The nanobody in this run covers a mostly helical face of the pyrin domain of human NLRP6 (NACHT, LRR and PYD domains-containing protein 6), along with a neighbouring loop. The surface mixes acidic and basic side chains with a few nonpolar ones. All structures and binding outcomes here come from computation, not from experiment.

Target sequence: MDQPEAPCSSTGPRLAVARELLLAALEELSQEQLKRFRHKLRDVGPDGRSIPWGRLERADAVDLAEQLAQFYGPEPALEVARKTLKRADARDVAAQLQERRLQ

Starting nanobody, numbered sequentially along the chain: EVQLVESGGGVVQPGGSLRLSCAASGFFDPDDAEYWYRQAAGIERELIASIQQGLPPHYADSVKGRFTISRDNSENTMYLQMNSLRAEDTGLYYCVKLADDENNPDKFYFVWGQGTLVTVSS

This is the structural model for those sequences.
């Protein structure tokens, strides 16, 4: 699978919005949930194009929001986060993320 | 295994319209988002539209007002209605969807179709 490397030609404002939405969701997590989220995020994509564990292991919510948005692009990052939140036993946060996307 | 097949591409004159289809086969979560990307020669792939149940569609500025993404859940098919086509819309159009791994329920992937070619010739 090719990852898009389409910088900001049409996605620049969406990148900032995605970072804000991701951060708001990740800041709702307990430290235990954030730990689970980091670990479950390793299980996305078996094609060798997952975020390296070295970038995830000690990442806080700000770091993760940035890593997700940069690695997947703004719209797919939100979906990766939504699915990973559900797998990290944070379904309420996943629902909050979707609710905020409506605004 | 999930597969995506695009169709509906072709040659049109500027100002014309095309409707692209993306038929999905295999297991799907109907709550997962779906996307259209395009790639012109020598340019990186560009996300142009996304659709997800419960959210309004999203569009790149370059196509907003001209393209409409939609989904028929009963047919498990996504569409892209492209109106007022321009030469710069020429490119290979891909549909993209998340799919869960059959063998590991904690894993999921982005699945890409093979692409359908749109040529807007003046």
């Amino acid at each position: 699978m090719d990852q898009p490397e389409a910088p900001c030609s049409s996605t620049g404002p969406r990148l900032a919005v995605a970072r804000e939405l991701l951060l708001a969701a990740l800041e709702e997590l307990s430290q235990e949930q954030l730990k689970r989220f980091r670990h479950k995020l390793r299980d996305v994509g078996p094609d060798g194009r997952s975020i390296p564990w070295g970038r995830l292991e000690r990442a806080d919510a700000v770091d993760l929001a940035e890593q997700l948005a940069q690695f997947y692009g703004p719209e797919p990052a939100l979906e990766v986060a939504r699915k990973t939140l559900k797998r990290a036993d944070a379904r309420d946060v996943a629902a909050q993320l979707q609710e905020r996307r409506l605004q | 295994e999930v597969q995506l097949v695009e169709s509906g591409g072709g040659v049109v004159q500027p100002g014309g319209s095309l409707r692209l289809s993306c038929a999905a086969s295999g297991f799907f979560d109907p709550d997962d988002a779906e996307y259209w990307y395009r790639q012109a020669a020598g340019i990186e792939r560009e996300l142009i539209a996304s659709i997800q149940q419960g959210l309004p569609p999203h569009y790149a500025d370059s196509v907003k007002g001209r393209f409409t993404i939609s989904r028929d859940n009963s047919e498990n098919t996504m569409y892209l209605q492209m109106n007022s086509l321009r030469a710069e819309d020429t490119g290979l159009y891909y549909c993209v969807k998340l799919a869960d791994d059959e063998n590991n329920p904690d894993k999921f992937y982005f699945v890409w179709g093979q692409g359908t070619l749109v040529t807007v010739s003046s």

At the start, CDR3 rests L98, F108 and F110 against a patch that includes target V44, Y72, P76, V80 and K83. Binder D32, D100 and D106 form salt bridges nearby, and Q52 in CDR2 hydrogen-bonds to target E79 and R101.

Candidate 1 carries S50N in CDR2 and K107H in CDR3, and predicted binding is essentially unchanged. N50 sits more fully against target E75 than serine does, and H107 adds a hydrogen bond to target D43. Binder Q52 loses its bond to target R101, which may offset these gains. The starting design remains the running best.

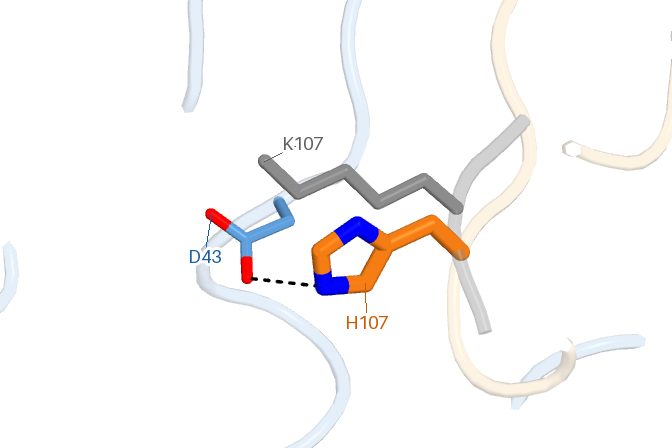
K107H beside target D43, with the old side chain gray, the new one orange and target residues blue. Each close-up shows one of several predicted models, with close polar atoms joined by dashes; a bond that most other predictions lack is treated as absent in the text.

Candidate 2, with L98D and F110V in CDR3, is predicted to bind far worse. In the running best, L98 lies against target E79 and K83, while F110 covers target Y72, P76 and V80. The mutant cannot be placed reliably, so its contacts are uncertain. A carboxylate near E79 and the loss of an aromatic ring are both plausible costs. Neither mutation is kept.

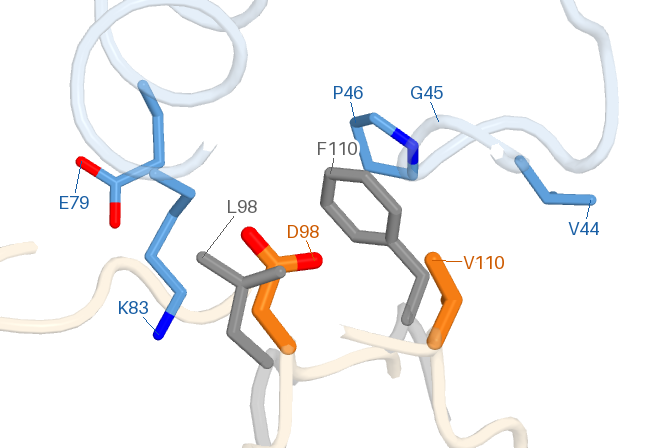
F110V and L98D with target V44, G45, P46, E79 and K83, the old binder laid onto the new pose.

Candidate 3 makes D106Y and Y109L in CDR3, a pair predicted to be tolerated. Position 106 trades its salt bridge with target K40 for a backbone hydrogen bond to target R87, and no longer holds a negative charge near target D43. These effects may cancel. Position 109 only grazes the target loop with either side chain. The running best stands.

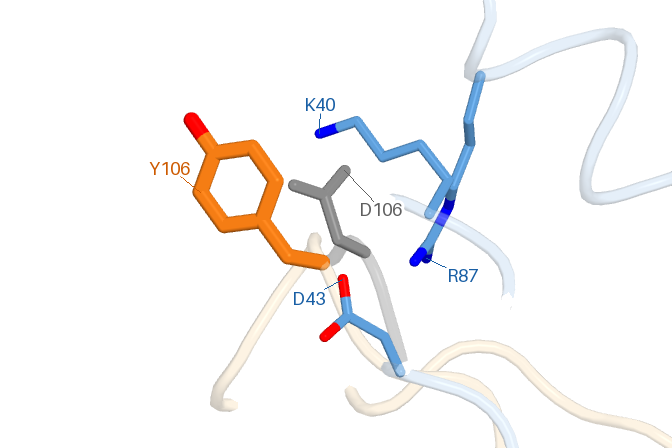
D106Y among target K40, D43 and R87.

In candidate 4, D32E in CDR1 and F110Y are predicted to weaken binding. E32 keeps the salt bridge to target K83 but not the one to R82. Y110 still meets target Y72 but leaves P76 and V80, perhaps because a hydroxyl suits that nonpolar spot poorly. Either mutation could be responsible, and both are dropped.

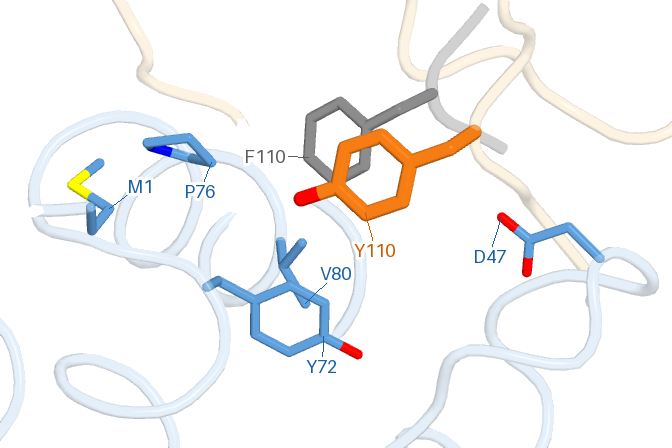
F110Y with target M1, D47, Y72, P76 and V80.

Candidate 5 combines L98I and Y109F, and predicted binding is improved. I98 touches target E79 and K83 just as leucine does. Y109 brushes target G45, whereas F109 has no consistent partner. The backbone of binder A33 gains a hydrogen bond to target E79. The β-branched isoleucine may steady the base of CDR3, though the two effects cannot be separated. This becomes the running best.

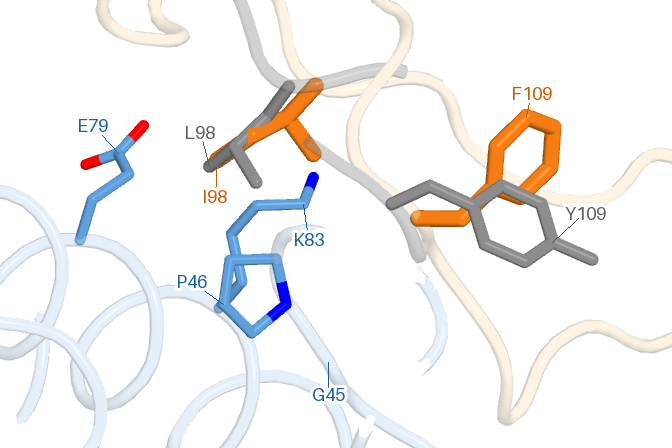
L98I and Y109F with target G45, P46, E79 and K83.

Candidate 6, with H58Q in CDR2 and F108I in CDR3, is slightly more likely to bind, by the model. Q58 lets go of target R14 and stays against E75. I108 gives up the ring's contacts with target V44 and V80, keeps K83 and R87, and forms backbone-to-backbone hydrogen bonds with target D43 and G45. Binder S50 gains a hydrogen bond to target E75, while binder D32 loses its salt bridge to target R82. The new bonds may narrowly outweigh the losses. Both mutations are carried forward.

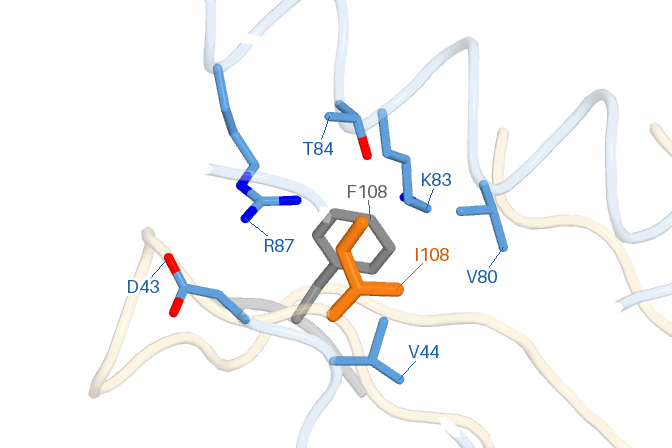
F108I among target D43, V44, V80, K83, T84 and R87.

Candidate 7 introduces Y35H in CDR1 and D106K, which together are predicted to be very damaging. The nanobody adopts a different pose. Y35 lies on target E75 and P76, but H35 hydrogen-bonds to target E79 and Q98. K106 touches target D43, and the salt bridge to target K40 is gone. With the whole binder moved, the loss cannot be assigned to one site, and the pair is discarded.

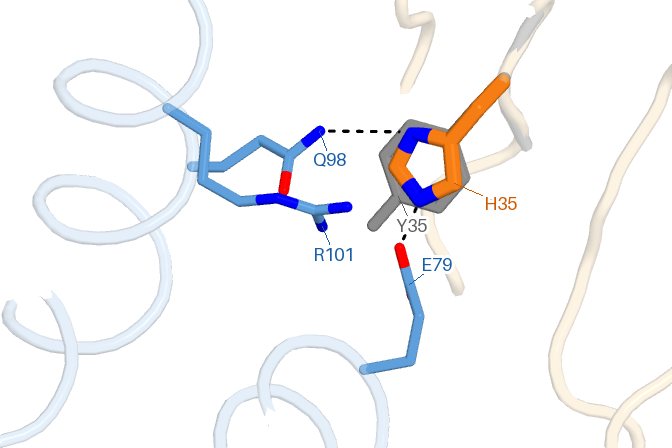
Y35H with target E79, Q98 and R101, the old binder laid onto the new pose.

For candidate 8, D31E in CDR1 plus I108V, predicted binding is reduced. D31 has only marginal contacts, while the longer E31 makes a salt bridge and a backbone hydrogen bond to target R82. V108 picks up target V44 but loses the backbone bond to G45, and binder S50 comes away from target E75. Those lost bonds may matter more than the added salt bridge. The running best is retained.

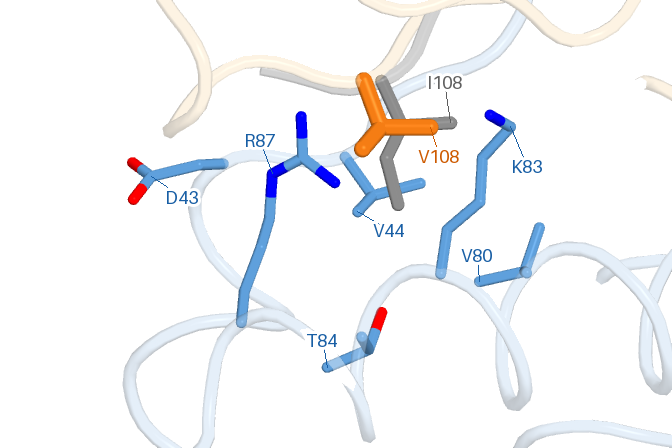
I108V among target D43, V44, V80, K83, T84 and R87.

Candidate 9 has P56F in CDR2 and V111L in CDR3, and predicted binding is about the same. The original residues skim target L102 and D47, respectively, and neither larger replacement finds a lasting contact. Binder Q58 gains a hydrogen bond to target R14 as binder S50 loses its bond to target E75. Both mutated sites look peripheral, and neither change is adopted.

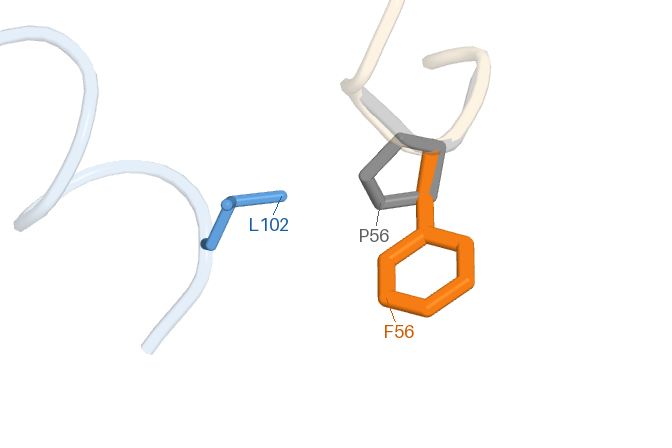
P56F with target L102.

Candidate 10, with A33P in CDR1 and Q53H in CDR2, is predicted to bind slightly better. P33 rests on target E79 as alanine does, and position 53 has no stable target contact before or after. The contacts do not explain the gain, though proline may stiffen CDR1. This is the new running best.

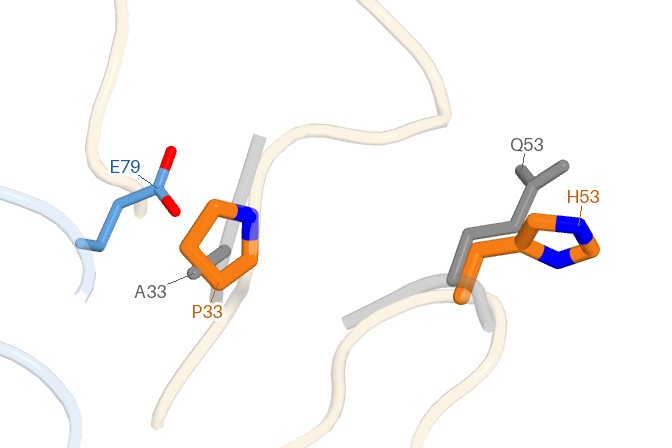
A33P and Q53H with target E79.

Candidate 11 pairs D106Y with F110W and is far less likely to bind, by the model. Y106 engages target D43 and R87, which aspartate only brushes here. W110 leaves target Y72 and V80 for P7, P76 and E79. The pose shifts, and binder P33 and Y35 lose contact with target E79 and E75, respectively. Since D106Y appears tolerated in candidate 3, the bulky indole is the likelier cause, although the backgrounds differ. Both mutations are set aside.

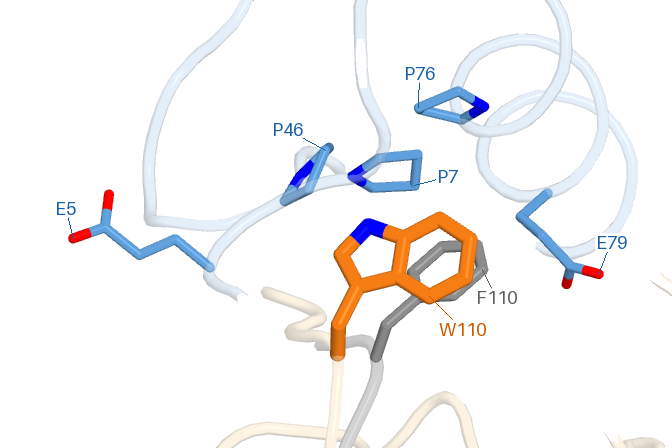
F110W with target E5, P7, P46, P76 and E79, the old binder laid onto the new pose.

In candidate 12, P33A and P56L are predicted to weaken binding slightly. A33 keeps the contact with target E79, L56 loses proline's faint touch on target L102, and framework L47 leaves target P74. A few contacts appear elsewhere, so the interface offers no clear explanation. Removing two prolines may loosen the loops. Both prolines stay.

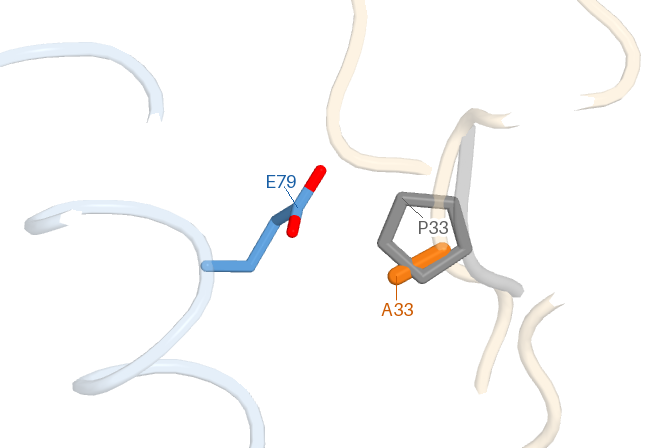
P33A beside target E79.

Candidate 13 brings P30I in CDR1 and A99V in CDR3, a combination predicted to be advantageous. Position 30 makes no persistent target contact in either form, and V99 adds only a glancing one with target K83. Direct contacts explain little, so the benefit may lie in how the loops are supported. The candidate takes over as the running best.

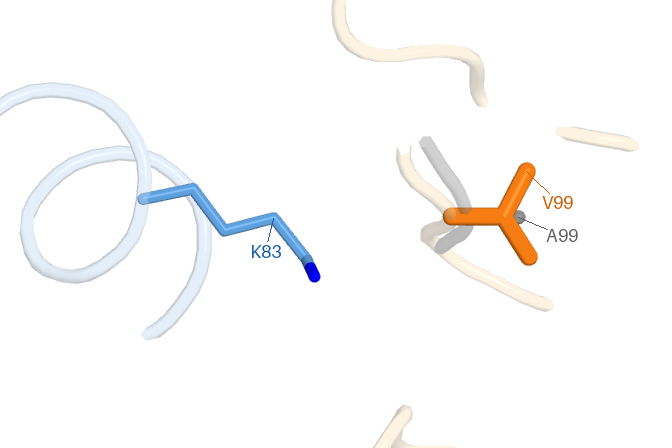
A99V beside target K83.

With V99A and I108F, candidate 14 is predicted to bind much worse. A99 loses the light touch on target K83. F108 recovers target V44 and V80 but lacks the backbone bonds to D43 and G45, and binder Q52 loses its hydrogen bond to target Q98. This fits a preference for isoleucine at 108, but the drop exceeds the small gain in candidate 6, so V99A may contribute too. Neither reversion is kept.

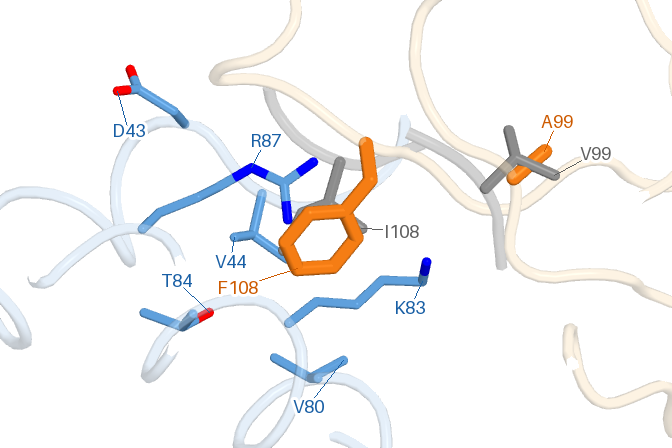
I108F and V99A with target D43, V44, V80, K83, T84 and R87.

Candidate 15 makes Q52E and I98R, and predicted binding is sharply reduced. In a different pose, E52 forms salt bridges with target R82 and K86, replacing glutamine's hydrogen bonds to target E79, Q98 and R101. Binder R98 pairs with target E79 but sits near the like charge of K83 and lacks isoleucine's contact with P76. Charged side chains may fit poorly where acids and bases lie so close together. The running best is unchanged.

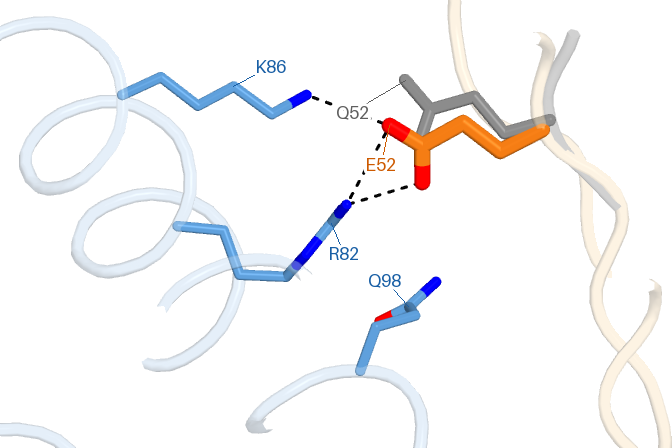
Q52E with target R82, K86 and Q98, the old binder laid onto the new pose.

The best design overall is candidate 13, which carries P30I, A33P, Q53H, H58Q, L98I, A99V, F108I and Y109F. It is predicted to bind far better than the start, and its interface is modelled with confidence.

Final sequence: EVQLVESGGGVVQPGGSLRLSCAASGFFDIDDPEYWYRQAAGIERELIASIQHGLPPQYADSVKGRFTISRDNSENTMYLQMNSLRAEDTGLYYCVKIVDDENNPDKIFFVWGQGTLVTVSS

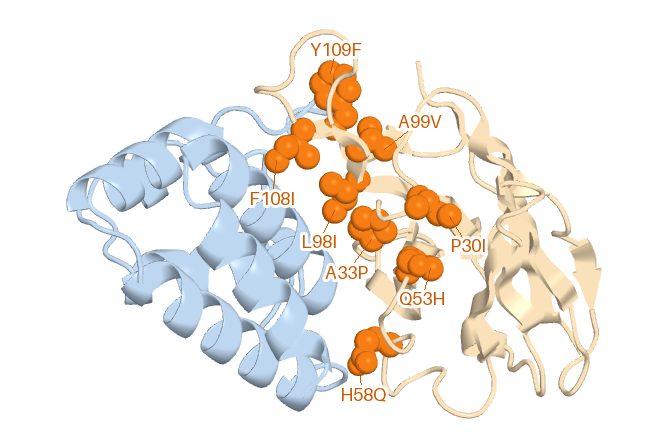
The final complex, with the target pale blue, the binder pale orange and side chains that differ from the start as orange spheres.

Against this target, the predictions favor a nonpolar CDR3 core of closely matched size. Binder I98 lies on target P76, E79 and K83, and F110 covers target V44, Y72, P76 and V80. Isoleucine at 108 rests on target K83 and R87 while its backbone pairs with target D43 and G45, and neighbouring F109 ends up against target G45 and P46.

Around that core, the favored design keeps a neutral amide at 52 to bond with target E79, Q98 and R101, and places Y35 and S50 at target E75. Its aspartates at 32 and 100 pair with target K83. Binder I30, P33 and V99 accompany predicted gains, possibly by shaping the loops.

The predictions argue against a charge at binder position 98 or 52, against valine, tyrosine or tryptophan at 110, against valine or phenylalanine at 108, and against Y35H combined with D106K. Because every candidate changes two residues, each single-position preference remains an inference.